Redesigning a Minibinder for a Nucleoside Triphosphate Pyrophosphatase

The target is nucleoside triphosphate pyrophosphatase from Leifsonia xyli subsp. xyli.

Target sequence: MRLYLASTSPARLALLRAAGIEPVVVPSQVDEPAAVAAAEAEHGPLSPDAMVQLLARLKAEAVRGALDGEPIDGLVFGGDSAFAIDGALHGKPHRPEIARERWRAQRGRTGRLHSGHWLIDHRGGVENAAVGATAVAAVSFADVTDAEIDAYIASGEPLEVAGAFTIDSLGGPFIRRVEGDPSTVVGLSLSTLRDLVRQLRIEWTELWNRAGVSL

Starting binder: MEELREELKYLRKVLKDLEKRINSLPDDEGNEEYRKIKREIKNLYLVIKRVRGEIDYDDPSLYFEIKDKLDGQKKLLGALEKKLNKYIKKNQ

Modelled complex:
């Protein structure tokens, strides 16, 4: 069974591939700031969960337009992530001075990774159903030294990741604990996605389609 | 952060002008487009208040998050002004 990934996130692609799923990658053309602003104009300020779920849904829904009339036969997944600490959302720092200030503020503390998940059942070329859920994981940072912060930033790794950290690469030693599904922190909650697949009455292993997985 | 504070002040001035323009018109609460414009103005004041609080927190690591919010609001205020202009023209 095909899974369409409405994301250009390398982390989400890597998670699915490691789980035995080769997705069809379909970049979505969602203007995220504009979409959030429009929703907040209509409904008032959004919580982090409401924001990531909105964007996950819009990304998944945009796949039909992005395929230029090609048939969709399978499941369409959209995702979005936001890192919150002290009630504020933290994205990609982009610049070293901002990443340094982020790490000086967050070391020794705990933040929350919010992940939105939207799954459309588009089997047989038509939309049959859609299901969604959010997931949250707590991430606790080690009490890293200024020298460690400077070296990590010099690597470039934290500049282009939400929250300015990784758990599965150079940032790994700087993370003391993850509470919840660790894949949430990486890019999507695999356990949440499995639950959504089962809500559509599909066995998760029906998505296994990579070499080395025999079904 | 001072750049973002000045941008927010400008966006709030734009929103206040839109409010003044619609409040200068006769009440049209039976018209859905009129109600929608009024509701959006009210909600955008709430969003601006939250963003101001984030700027006043003065955490430079939030620069790009706040900038993205302001860019989205700027586009929305432009669209809202067009809605108001269209409403005024239709109801003259």
């Amino acid at each position: 069974m095909r899974l369409y990934l409405a994301s250009t996130s390398p982390a989400r692609l890597a998670l699915l591939r490691a789980a035995g799923i080769e997705p069809v990658v379909v970049p979505s053309q969602v203007d995220e700031p504009a979409a959030v602003a429009a929703a907040e104009a209509e409904h008032g300020p959004l919580s982090p969960d409401a924001m990531v779920q909105l964007l996950a849904r819009l990304k998944a829904e945009a796949v039909r337009g992005a395929l230029d009339g090609e048939p969709i036969d399978g499941l369409v997944f959209g995702g979005d992530s936001a890192f919150a600490i002290d009630g504020a959302l933290h994205g990609k720092p982009h610049r070293p001075e901002i990443a340094r200030e982020r790490w000086r503020a967050q070391r020794g503390r705990t933040g929350r990774l919010h992940s939105g998940h939207w799954l459309i059942d588009h089997r047989g070329g038509v939309e049959n159903a859609a299901v969604g859920a959010t997931a949250v994981a707590a991430v606790s940072f080690a009490d890293v030294t200024d020298a460690e912060i400077d070296a990590y930033i010099a690597s470039g790794e934290p500049l282009e990741v939400a929250g300015a950290f990784t758990i599965d690469s150079l940032g790994g030693p700087f993370i003391r604990r993850v509470e919840g599904d660790p894949s949430t922190v990486v890019g999507l909650s695999l356990s949440t996605l499995r639950d959504l697949v089962r809500q559509l009455r599909i066995e998760w292993t029906e998505l296994w389609n990579r070499a080395g997985v025999s079904l | 952060m001072e750049e973002l504070r000045e941008e927010l002040k400008y966006l709030r001035k734009v929103l206040k002008d839109l409010e003044k323009r619609i409040n200068s018109l006769p009440d049209d609460e039976g018209n859905e487009e009129y109600r929608k414009i009024k509701r959006e103005i009210k909600n955008l004041y709430l969003v601006i208040k939250r963003v101001r609080g984030e700027i006043d927190y003065d955490d430079p690591s939030l620069y790009f998050e706040i900038k993205d919010k302001l860019d989205g609001q700027k586009k929305l205020l432009g669209a809202l002004e067009k809605k108001l202009n269209k409403y005024i023209k239709k109801n003259q």

All structures and binding outcomes described here are computed predictions, not measurements.

The first round makes two changes in helix 3 of the binder, Ser61Asp and Phe64Ala, for a large predicted loss against the starting design, which serves as the reference. Ser61 originally hydrogen-bonds through its backbone to the target's Arg102, while Phe64 rests against the target's His94, Arg95 and Ile98. The variant cannot be placed reliably on the target. Either the added charge or the missing aromatic ring could be responsible.

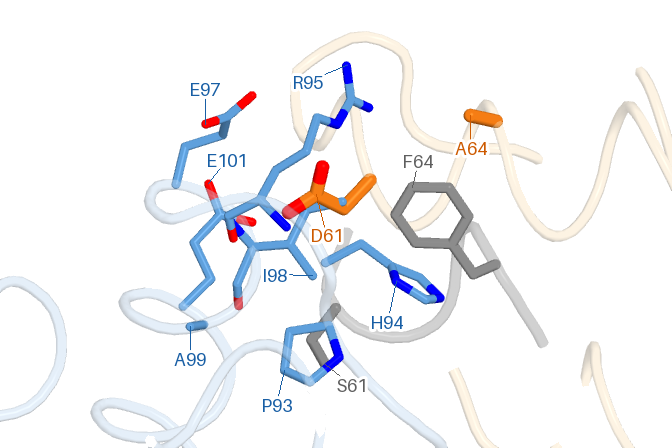
Ser61Asp and Phe64Ala overlaid on the reference pose near target Arg95, Ile98 and Glu101, with old side chains gray, new ones orange and target residues blue. Each close-up shows one of several predicted models, with close polar atoms joined by dashes; only those that persist from model to model count as bonds in the text.

Round 2 introduces Gly72Ala, also in helix 3, and the variant scores far above the reference. Glycine only grazes the target's Pro33, Ala34 and Ala37, whereas alanine packs against Pro33. The methyl group probably fills a small nonpolar gap, and alanine also suits a helix better than flexible glycine. The gain comes even though binder residues Glu65 and Lys75 lose their salt bridges to the target. This variant becomes the reference.

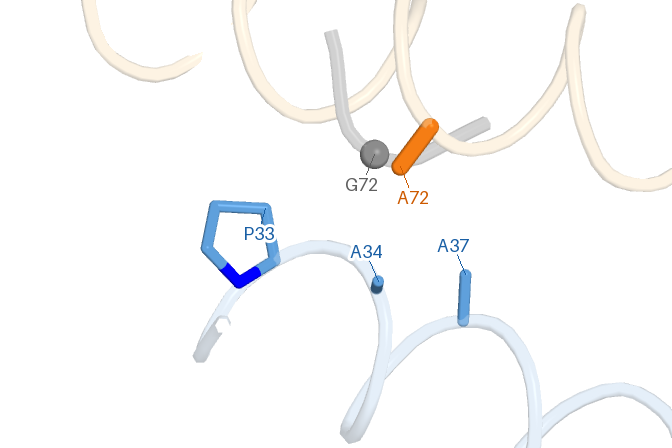
Gly72Ala beside target Pro33, Ala34 and Ala37.

Round 3 pairs Asn43Leu in helix 2 with Phe64Leu and is expected to give a much weaker binder. Asn43 hydrogen-bonds to the backbone of the target's Ala41 and Glu42, at the end of a helix, which a leucine side chain cannot do. Phe64, now resting on target Arg95, gives up its ring at the same time. No dependable binding pose emerges, and the two effects cannot be separated.

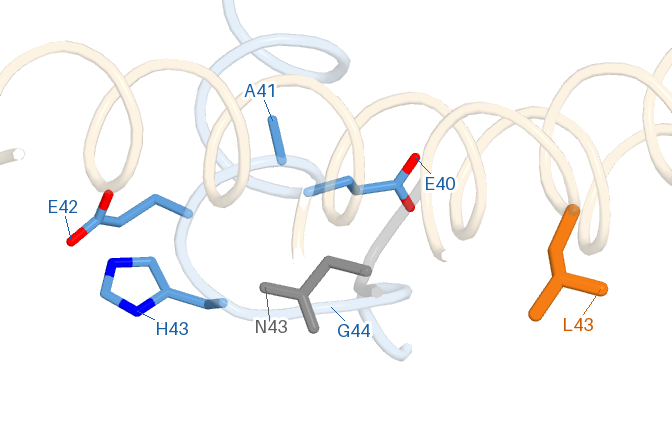
Asn43Leu overlaid on the reference pose, with target residues Glu40 through Gly44.

In round 4, Asp59Leu, in the loop before helix 3, is predicted to impair binding. The aspartate makes only glancing contact with the target's His90, while leucine packs against the target's Glu101. A charged residue is a poor partner for a hydrocarbon side chain, and the loop may also need its aspartate, but the contacts offer no clear explanation. Asp59 stays.

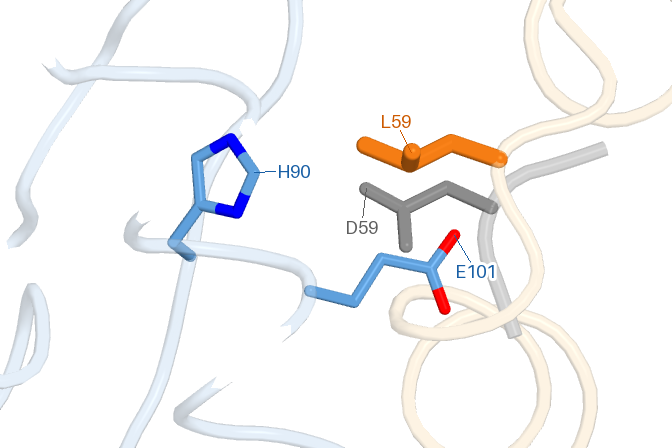
Asp59Leu with target His90 and Glu101.

Val47Ile, the helix 2 change of round 5, is inferior by the score. Both side chains pack against the target's Glu40 and Pro45. With isoleucine present, however, the binder's Leu44 loses contact with target Ala41, and its Arg50 no longer packs on target Pro45. The extra carbon seems to push a snug surface apart, so valine is retained.

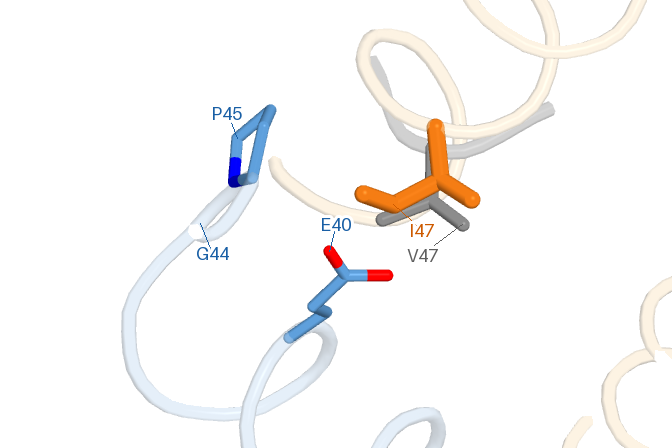
Val47Ile against target Glu40, Gly44 and Pro45.

Round 6 combines Leu46Lys and Tyr57Lys, both in helix 2, and yields a predicted gain. Lys46 packs on the target's Pro45 as leucine did, since lysine has a hydrocarbon stem below its charged tip. At position 57, tyrosine's hydrogen bond to target Asp86 gives way to packing between lysine and target Ala88. The binder's Leu62 also regains contact with Ala88, and its Glu65 recovers the salt bridge to target Arg102. Added positive charge may suit the acidic residues on this face of the target, although neither change can be credited alone. Both enter the reference.

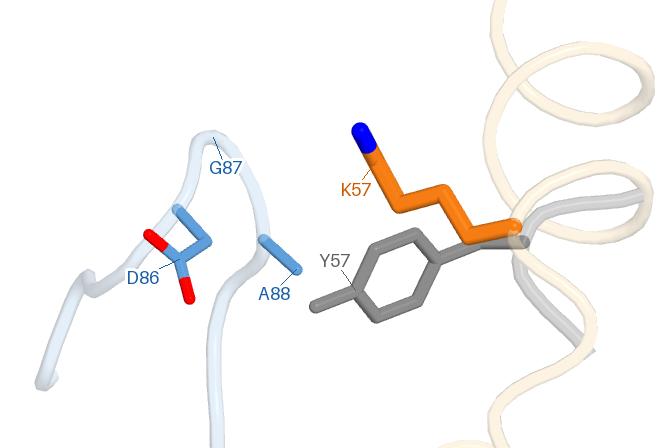
Tyr57Lys near target Asp86, Gly87 and Ala88.

With Leu62Met and Ala72Ser, both in helix 3, round 7 scores far below the reference. Methionine keeps leucine's contacts with Ala88 and His90 on a target strand. Serine, however, only brushes the target's Pro33 and Ala37, and the binder's Arg50 loses its hydrogen bond to the backbone of target Leu46. Poorer packing at position 72 would agree with round 2, but the more flexible methionine may share the blame.

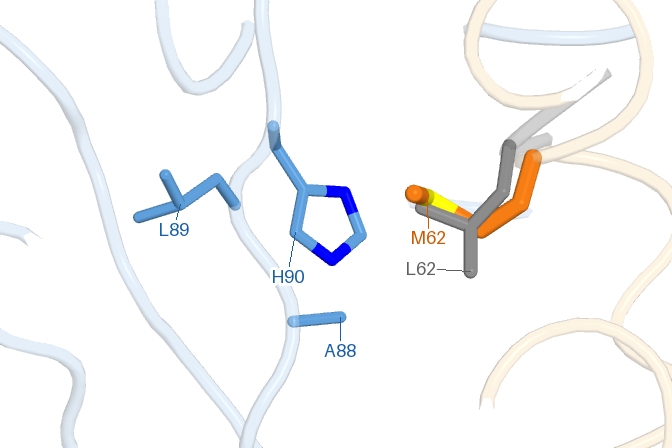
Leu62Met beside target Ala88, Leu89 and His90.

Round 8 tests Ser61Asp alone, and the result is a large predicted loss. Serine fits against the target's Arg102, but with aspartate the binder has no well-defined pose. Although an acid might seem a good partner for arginine, the target's Glu101 is also close, and a larger, charged group may be hard to accommodate. This change could therefore account for the result of round 1, which leaves the effect of Phe64Ala unknown.

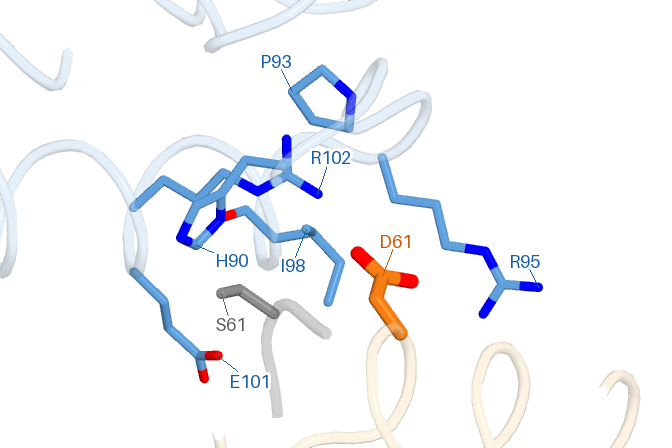
Ser61Asp overlaid on the reference pose near target His90, Ile98, Glu101 and Arg102.

Arg39Asn, made in helix 2 in round 9, scores about level with the reference. Arginine lies at the fringe of the target's Ala41 and Glu42, and asparagine forms a hydrogen bond to the Glu42 backbone. At the edge of an interface, such a bond may merely replace one with water. The reference keeps Arg39.

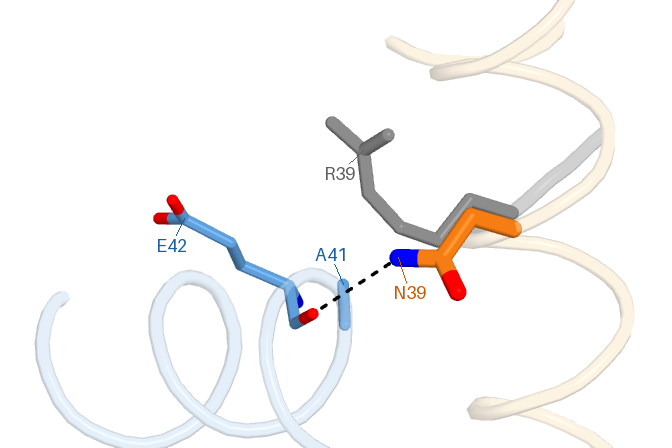
Arg39Asn next to target Ala41 and Glu42.

Round 10 returns to the loop with Asp59Asn, which is predicted to impair binding severely. Aspartate's faint contact with target His90 does not explain why the variant's placement becomes uncertain. Asparagine preserves the shape but, like leucine in round 4, removes the negative charge. That charge may help organize the start of helix 3.

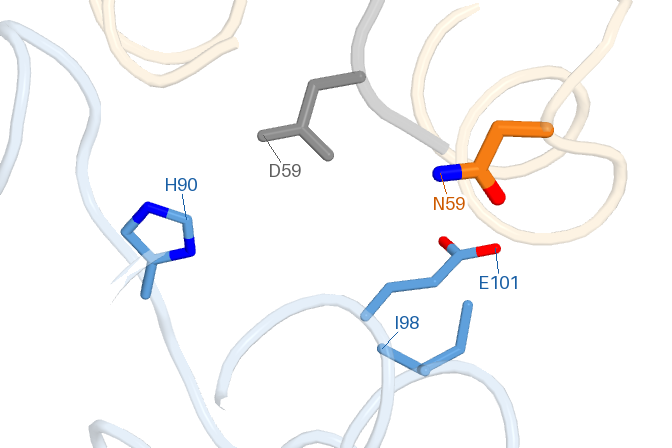
Asp59Asn overlaid on the reference pose, with target His90, Ile98 and Glu101.

In round 11, Asn43Trp and Phe64Gln together are far inferior by the score, and no reliable complex is predicted. Bulky tryptophan replaces the small amide that bonds to the backbone of target Ala41 and Glu42, while polar glutamine replaces the ring lying on target Arg95. As in round 3, the two positions change together, so their individual importance remains open.

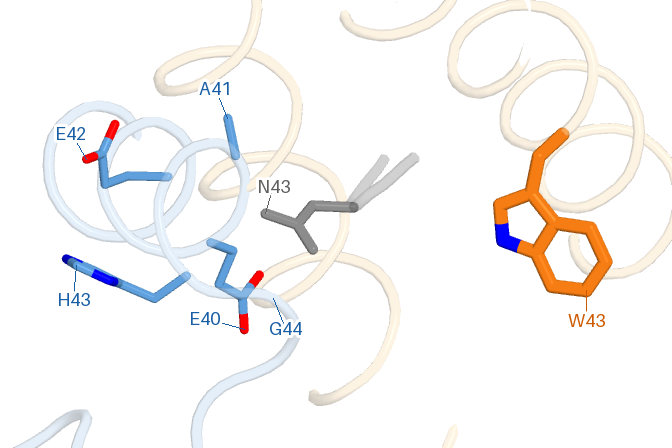
Asn43Trp overlaid on the reference pose near target Ala41, Glu42 and Gly44.

Round 12 reverses a charge in helix 3 with Glu65Lys, and the variant is expected to be a far weaker binder. Glutamate hydrogen-bonds to the backbone of the target's Gly91 and forms a salt bridge with its Arg102. Lysine does neither and only skims target Leu89. It probably suffers both from the missing backbone bond and from repulsion by the arginine.

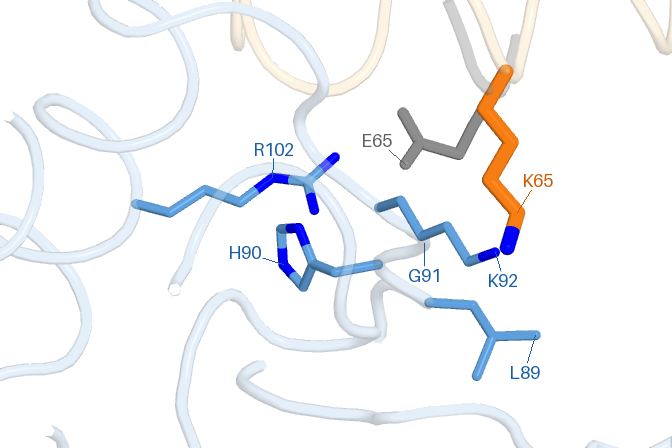
Glu65Lys with target Leu89, Gly91, Lys92 and Arg102.

Leu44Tyr, the helix 2 change of round 13, brings a large predicted loss. Leucine packs against the target's Ala41, whereas the tyrosine variant has no clear binding position. The large, rigid ring may not fit the space beside that small alanine.

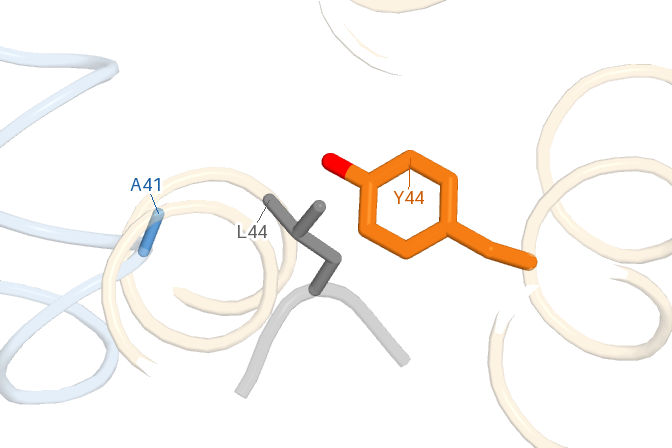
Leu44Tyr overlaid on the reference pose beside target Ala41.

Round 14 tries Leu44Val, which also scores far below the reference and leaves the pose unresolved. Valine is shorter and less favorable in a helix, and it may fail to reach target Ala41. Since a larger and a smaller side chain both do poorly, the site appears to depend on leucine's particular shape.

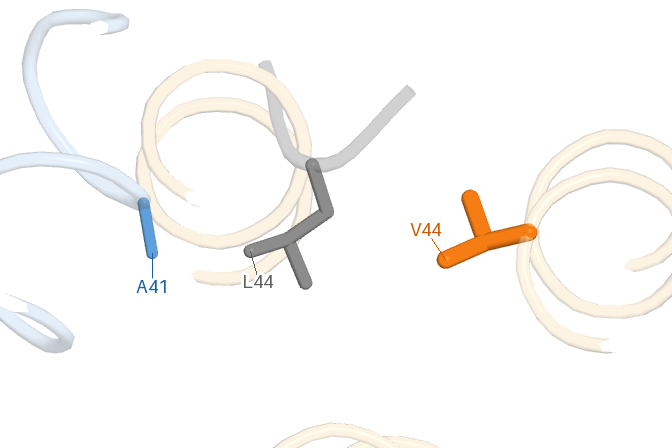
Leu44Val overlaid on the reference pose, with target Ala41.

In round 15, Glu40Gln in the binder's helix 2 is predicted to improve binding. Both side chains pack on the target's Ala41, and the salt bridge from binder Glu65 to target Arg102 disappears, so the contacts do not explain the gain. A plausible cause is the removal of a negative charge near the target's own Glu40 and Glu42. The change is kept.

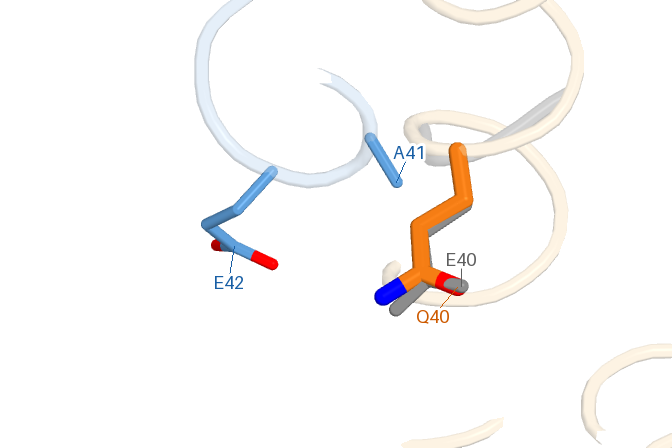
Glu40Gln near target Ala41 and Glu42.

The best design thus carries Glu40Gln, Leu46Lys, Tyr57Lys and Gly72Ala. It scores far above the starting design, and its interface is predicted with confidence.

Final binder: MEELREELKYLRKVLKDLEKRINSLPDDEGNEEYRKIKRQIKNLYKVIKRVRGEIDKDDPSLYFEIKDKLDAQKKLLGALEKKLNKYIKKNQ

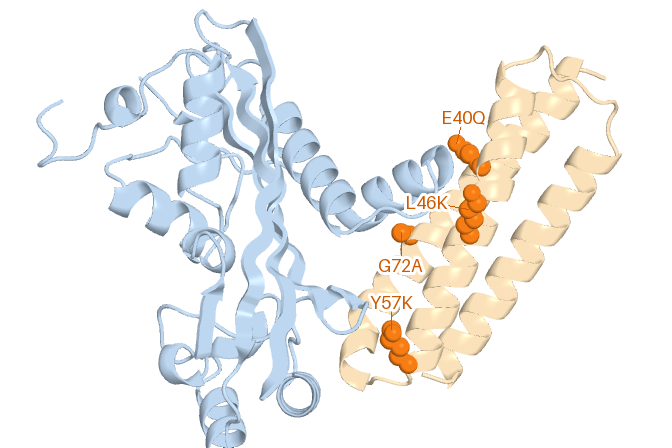
The whole final complex, with the target pale blue, the binder pale orange and side chains that differ from the start as orange spheres.

Against this target, the predictions favor a close fit around the helix running from Pro33 to His43 and the loop after it. The binder covers target Pro33 with Ala72, target Ala41 with Leu44 and Leu76, and target Pro45 with Val47 and Lys46. Alanine is preferred to glycine at position 72, leucine to tyrosine or valine at 44, and valine to isoleucine at 47. The nearby acidic residues appear to favor neutral Gln40 on the binder, while its Arg39 and Arg50 form salt bridges with target Glu42 and Glu40, respectively. The binder's Asn43 supplies hydrogen bonds to the target backbone.

On the second patch, the binder's Lys57 and Leu62 meet target Ala88, its small Ser61 lies against target Arg102, and its Glu65 bonds to the backbone of target Gly91. Phe64 rests on target Arg95 and, like Asn43, is worth retaining, although neither is tested alone. The predictions argue against aspartate at binder position 61, lysine at 65, and replacing Asp59, despite its minimal contact with the target.